A Minibinder Against a Polyhydroxyalkanoic Acid System Protein

The surface covered by the binder was largely hydrophobic, formed by helices and neighbouring loops rich in aromatic side chains, with polar residues among them. It belonged to a polyhydroxyalkanoic acid system protein from Vibrionaceae. All structures and binding outcomes described here were computed, and none was measured in an assay.

Target sequence: MTILIERHHDRAHDDITMLSEKIAGQLEQEYGLTWSWHDDKMHIKHSAAKGFLHAEEGKITIQLQLMGFAAAFFATTIESHITEQLDKHLLAS

Starting binder sequence: SSELFREAIELFEAFRRLVARRGPEKLEALEEMKREFLKERKEKGASEEFREQVRFTIRVLKRLLSQ

Predicted starting complex, target first:
Amino acid sequence: MTILIERHHDRAHDDITMLSEKIAGQLEQEYGLTWSWHDDKMHIKHSAAKGFLHAEEGKITIQLQLMGFAAAFFATTIESHITEQLDKHLLAS
Amino acid sequence: SSELFREAIELFEAFRRLVARRGPEKLEALEEMKREFLKERKEKGASEEFREQVRFTIRVLKRLLSQ
């Protein structure tokens, strides 16, 4: 089960990088996800979800492959939560 | 394997029913239920990966049920 979220933005590179780290930190605090940068892609890892956040000029993409119980029962819930967090941070500036 | 999966499903259903009857104010009881389940399954050889997936799922449930 794959979640795909895309949003356009007009933030500078440093701003979108910082926003991406805030989102990742909240997901780490909330769900225990770990993350690391590889250039402009943040790789996200957990037993229940893996994928990336791609911080580009003008666009941010979050793609997560859900596994186990999360894939079976909670895909919509998790997608909604991540979408809410992304939209919240994009609006806060 | 399949027994652990079924036992986890039963835990999630019990968790849901407890919140439905008593509301989210029983969070201490829910945490204890989670801790005991994970401890018992760890002693039976459940993998860290399985236990991480259970913890993740309970965090999702708590978010859903605390609104």

The 67-residue binder initially met target F69 and F73 with its first helix, while its third helix lay against target Y31, the H46 to A48 loop, F69, F74 and nearby residues. Each mutant was made from the incumbent, the best design so far, and compared with it. All mutations were in the binder.

F12M replaced a first-helix phenylalanine that rested against target F69. Predicted affinity was essentially unchanged, and the starting design remained the incumbent. The methionine touched target F74 instead, while binder L4 took over from F5 against target F69, suggesting that this helix could settle in more than one way.

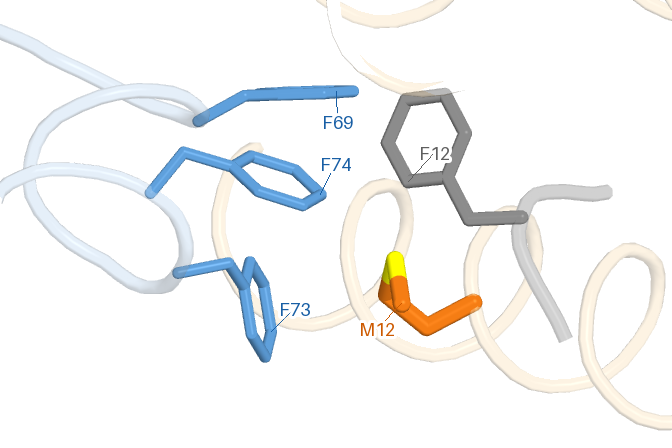
F12M near target F69, F73 and F74, with the old side chain gray, the new one orange and target residues blue. In every panel, a dashed line is a polar contact in that particular model; the text counts only contacts that most of the models share.

L64Y altered a leucine near the end of the third helix that touched target F74 and T77. Predicted affinity decreased, and the mutation was dropped. The complex could not be modelled reliably, though a larger ring bearing a hydroxyl may have fitted poorly where leucine had been.

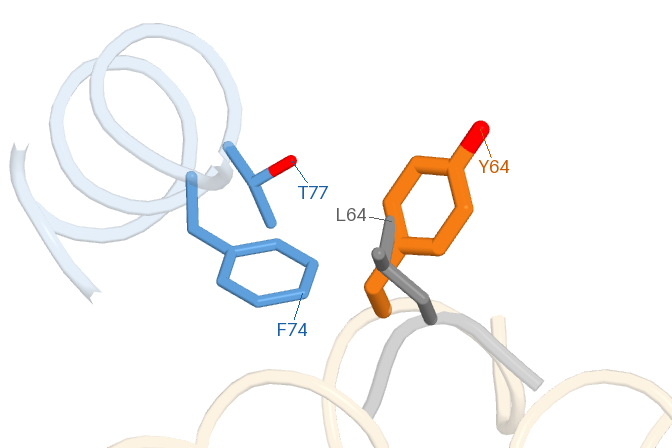
L64Y beside target F74 and T77.

F12I+F50Y+F56H changed three phenylalanines. Binder F12 and, in the third helix, F50 touched target F69, while binder F56 sat among target Y31, L33, H46, A48, A70 and I78. The mutant lost predicted affinity and had no dependable binding mode. A polar histidine in that mostly nonpolar pocket was a plausible cause, but its effect was not isolated.

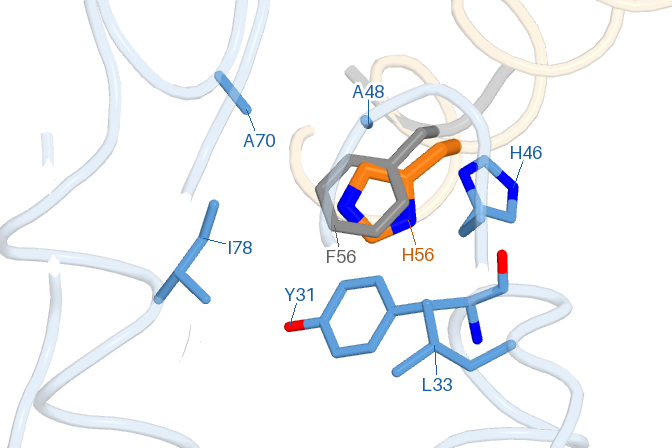
F56H, overlaid on the incumbent's pose, among target Y31, L33, H46, A48, A70 and I78.

E49A shortened a third-helix glutamate lying against target S47. There was no appreciable change in predicted affinity, so the incumbent stayed. Alanine only grazed the serine, and binder R59 gained a hydrogen bond to the backbone of target Q29. The glutamate appeared dispensable.

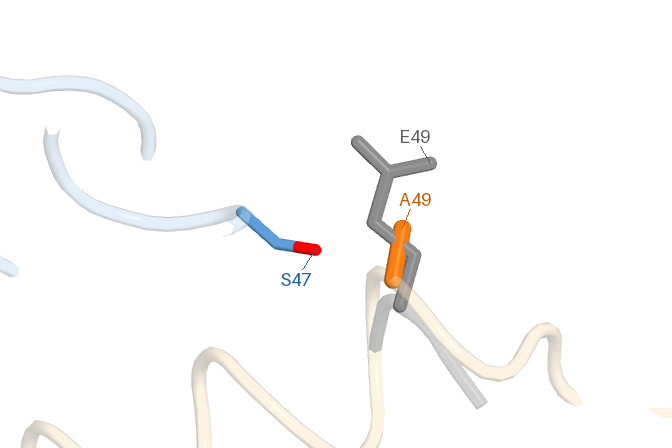
E49A beside target S47.

L61F put a ring in place of a third-helix leucine that contacted target F74. Predicted affinity held level, and the mutation was not kept. The ring met the same partner and binder F12 reached target F73, but binder L64 lost target T77. The extra bulk seemed merely to redistribute the packing.

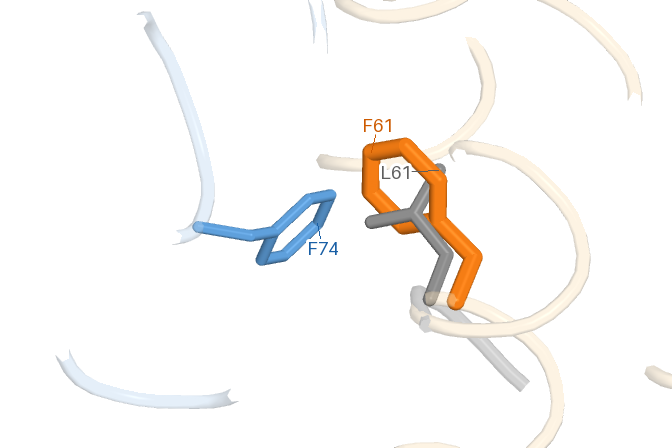
L61F beside target F74.

F5K introduced a charge in the first helix, where phenylalanine had touched target F69. This left predicted affinity about the same and the incumbent in place. Lysine still lay against that ring, presumably through the hydrocarbon part of its side chain.

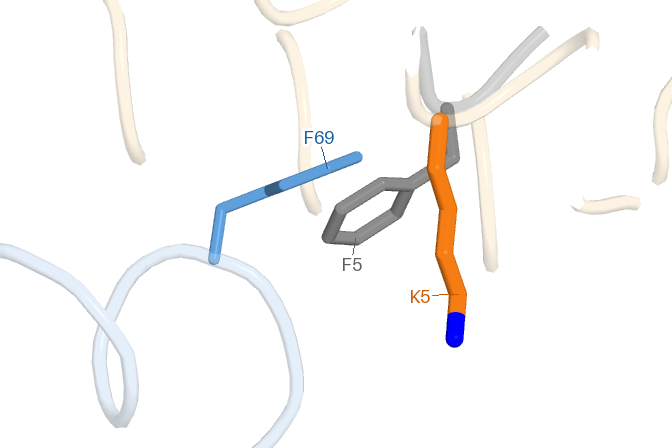
F5K beside target F69.

E49V+F50N+E52R rewrote the beginning of the third helix, where E49 touched target S47, F50 touched target F69, and E52 formed a hydrogen bond to target S47. Predicted affinity fell, and no reliable complex emerged. Losing the aromatic contact or the hydrogen bond could have contributed, as could the shift toward positive charge.

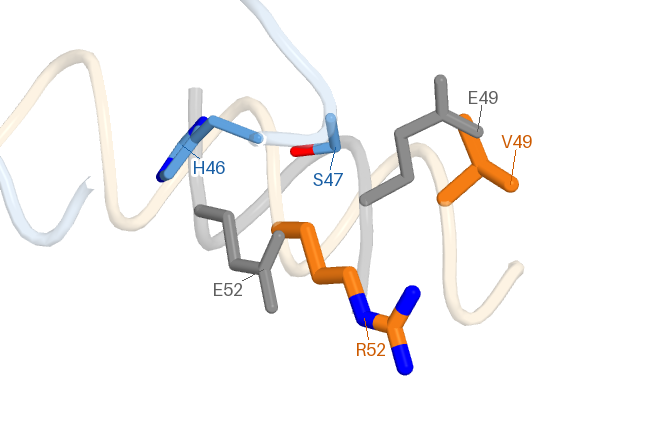
E52R and E49V near target H46 and S47.

T57W+R59Y+R63Y placed three aromatic residues along the third helix. T57 had contacted target F69 and F74, R59 had leaned on target Y31, and R63 had made a hydrogen bond to target H81 and a salt bridge with target E84. The result was a decrease in predicted affinity. The binder's placement became uncertain, so crowding by the new rings was only a conjecture.

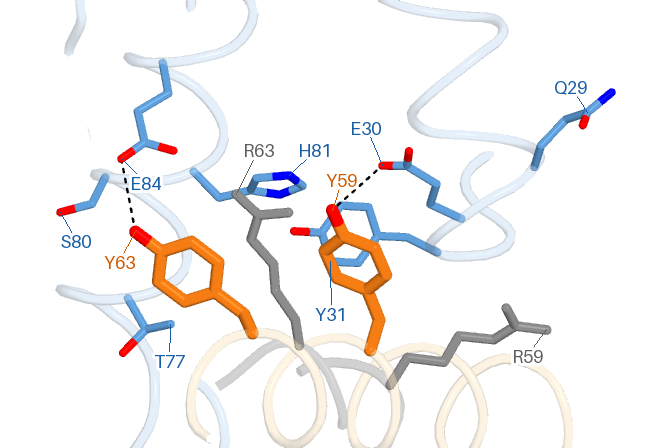
R63Y and R59Y near target E30, Y31, T77, H81 and E84.

F5M+E52T+R63N changed the binder's partners for target F69, for target S47, and for target H81 and E84, respectively. Predicted affinity declined, with no trustworthy structure to inspect. The shorter polar side chains may have failed to reach their partners, although no single mutation could be blamed.

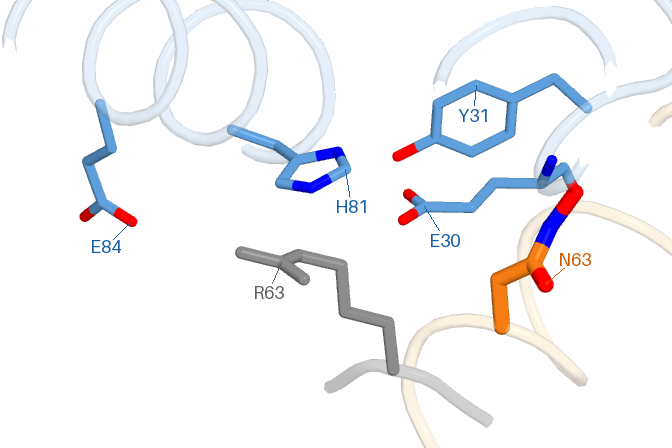
R63N near target E30, Y31, H81 and E84.

E49S+R63H+L64R affected both ends of the third helix: E49 beside target S47, R63 beside target H81 and E84, and L64 against target F74 and T77. Predicted affinity decreased, and the new contacts could not be established. Together with L64Y, this hinted that binder position 64 preferred an aliphatic residue to a larger, more polar one.

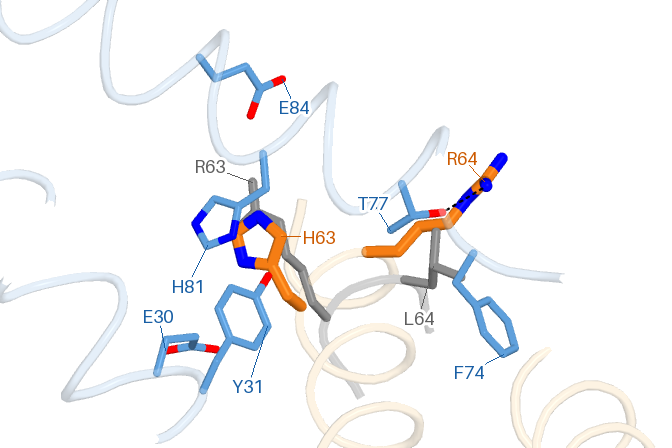
R63H and L64R near target Y31, F74, T77, H81 and E84.

V54R+T57L+R63T also lay in the third helix. V54 had only brushed target F69, T57 had touched target F69 and F74, and R63 had engaged target H81 and E84. The combination lowered predicted affinity and gave no convincing arrangement of the two chains. An arginine beside the nonpolar ring of target F69 was one possible liability. The starting design was still the incumbent.

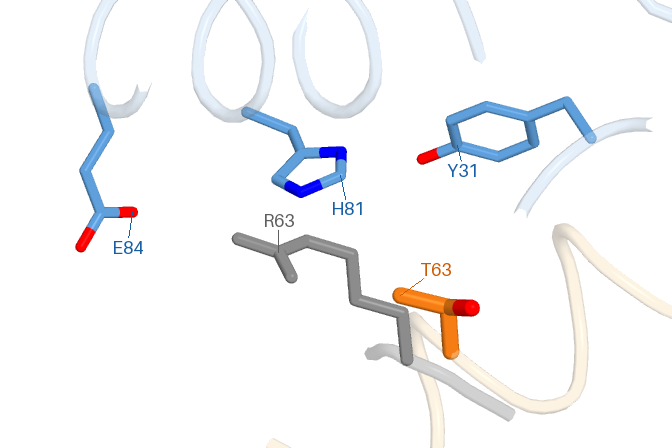
R63T near target Y31, H81 and E84.

R59A trimmed the third-helix arginine that leaned on target Y31. Predicted affinity increased greatly, and this mutant became the incumbent. Alanine kept the tyrosine contact, while the interface changed elsewhere. Binder F5 and A8 left target F69, binder I9 left target F73, and binder F15, A29 and L30 closed around that latter ring. The small, helix-favouring side chain probably let the bundle settle differently, bringing the second helix into play.

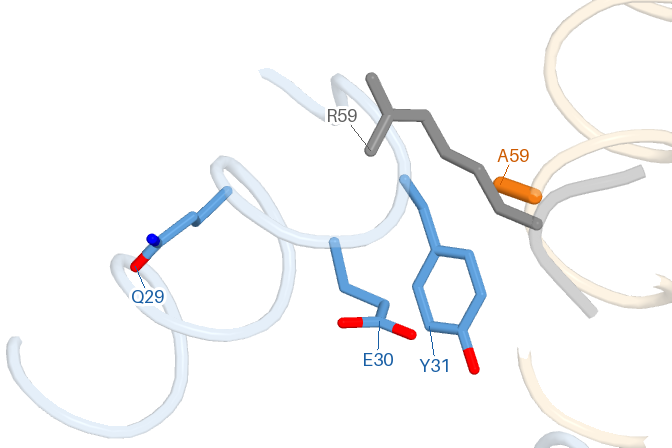
R59A near target Q29, E30 and Y31.

A29E+Q53E+V60F was built on the R59A design. In the second helix, A29 touched target F73. In the third, Q53 lay against target S47 and A48 and bonded to the serine's backbone, while V60 met target Y31, F74 and T77. A large decrease in predicted affinity followed, and the binder could not be placed with confidence. Charge beside an aromatic ring, loss of the glutamine's hydrogen-bond donor and crowding by phenylalanine were all possible causes.

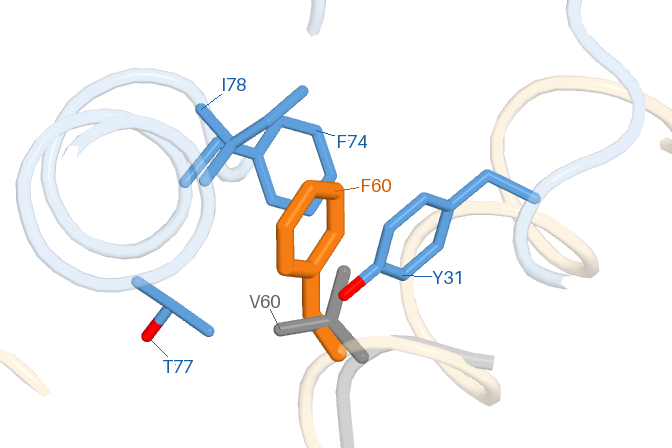
V60F among target Y31, F74, T77 and I78.

Q53Y changed only the glutamine that engaged target S47 and A48. Predicted affinity dropped sharply. Tyrosine touched target A48 and A70 but made no hydrogen bond to the loop backbone. Despite added packing on target T77 and I78, binder F50 and V54 lost target F69, and binder A29 lost target F73. The glutamine's amide seemed to anchor the helix in a way that the bulky ring could not.

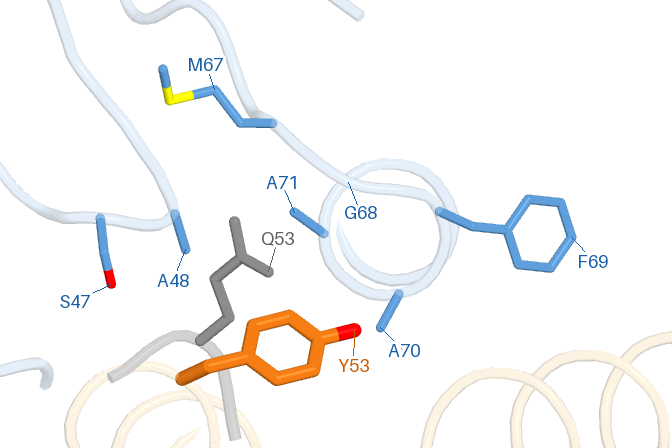
Q53Y near target S47, A48, G68, F69 and A70.

E49I+L61I+R63G altered third-helix residues that had, respectively, grazed target S47, touched target F74, and made polar bonds with target H81 and E84. Predicted affinity rose substantially, and all three mutations joined R59A in the new incumbent. I49 still only grazed target S47, I61 kept target F74, and G63 had no persistent partner. Binder F15 gained target F74 as binder T57 lost it. The salt bridge was evidently dispensable in this setting, but the contacts did not explain the gain or assign it to any one mutation.

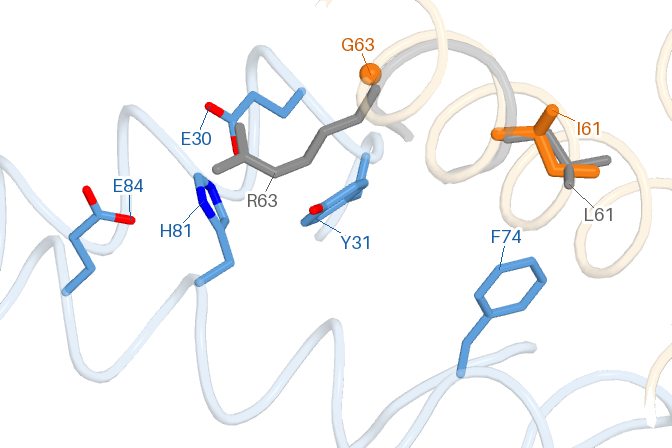
R63G and L61I near target E30, Y31, F74, H81 and E84.

I9W+F12L+A29T involved the first two helices. By then I9 had no lasting target contact, F12 only skimmed target F69, and A29 rested on target F73. The mutant showed a steep decrease in predicted affinity. Neither W9 nor L12 held a target contact and T29 still met target F73, so the contacts offered little explanation. The bulkier tryptophan or the branched threonine might have disturbed the binder's own helices.

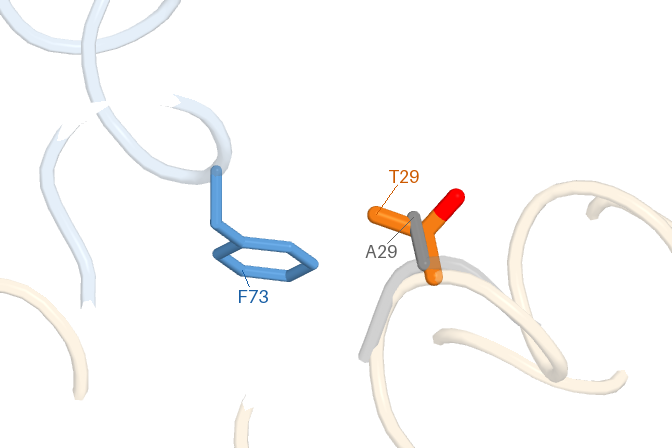
A29T beside target F73.

T57S removed a methyl group from the third-helix threonine that now touched target F69 and A70. Predicted affinity decreased, and threonine was retained. Serine kept target F69 but not A70, and binder L64 lost target F74, although binder F12 regained target F69. The methyl probably filled a small space that helped seat the helix.

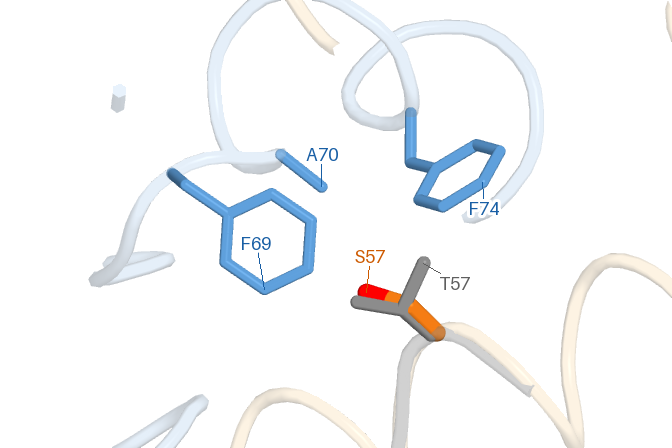
T57S near target F69, A70 and F74.

F12L, made alone, replaced the first-helix ring that skimmed target F69. Predicted affinity scarcely moved, and the incumbent was kept. Leucine made no lasting contact with the target. This tolerance suggested that the loss with I9W+F12L+A29T had depended on one or both of the other mutations.

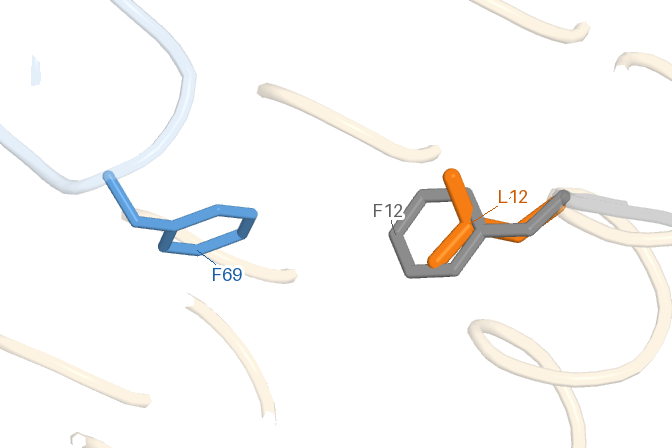
F12L near target F69.

F5D placed an aspartate early in the first helix, where phenylalanine no longer held any target contact. The decrease in predicted affinity was large. Aspartate had no steady target partner either, yet binder F15, A29 and L30 all lost target F73. Instead, binder L18 met target F74, and binder E32 and E40 met target F73 and F69. Since lysine had been tolerated here in the starting design, charge as such was an incomplete explanation. Aspartate is short and a poor helix former, and it may have unsettled packing within the bundle.

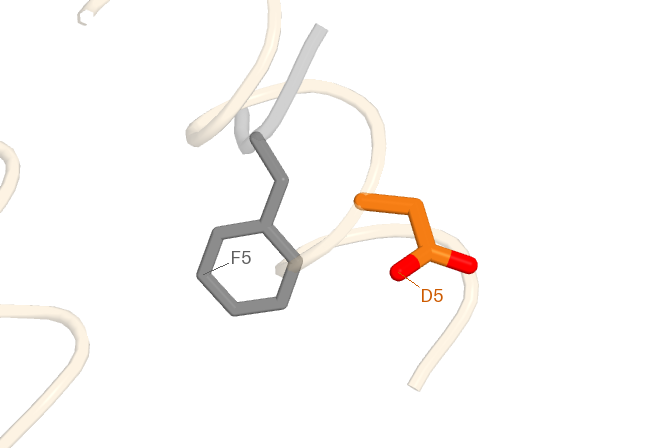
F5D, with no target residue close enough to be drawn.

The best design overall was therefore E49I+R59A+L61I+R63G, with a confidently modelled interface and a predicted affinity far above that of the start.

Final binder sequence: SSELFREAIELFEAFRRLVARRGPEKLEALEEMKREFLKERKEKGASEIFREQVRFTIAVIKGLLSQ

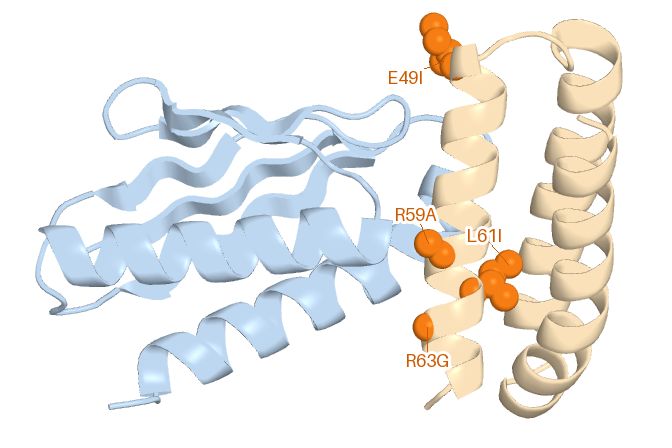
The final complex, with the target pale blue, the binder pale orange and side chains that differ from the start as orange spheres.

The predictions favoured a binder that surrounded target F69, F73 and F74 with nonpolar side chains from all three helices. Binder F15, V19, K26, A29 and L30 gathered around target F73, the lysine presumably using its hydrocarbon stem. Binder F37, F50, V54 and T57 covered target F69, binder F15, V60, I61 and L64 covered target F74, and binder M33 spanned all of these rings. Along the third helix, the preferred pattern was a phenylalanine at 56 in the pocket beside target Y31, a compact threonine at 57, a small alanine at 59, and aliphatic residues at 60 and 64. Polar recognition centred on target S47, which formed hydrogen bonds with binder E52 and Q53. Single mutants supported the choices at binder positions 53, 57, 59 and 64 most directly, whereas positions 12, 49 and 61 accepted alternatives and the salt bridge from 63 was not required.

The predictions disfavoured tyrosine at binder position 53 or 64, serine at 57, and aspartate at 5, even though that position had left the interface. Less certainly, because the mutations came in groups, they also argued against adding charge or bulk where the binder already fitted closely around the target's aromatic rings.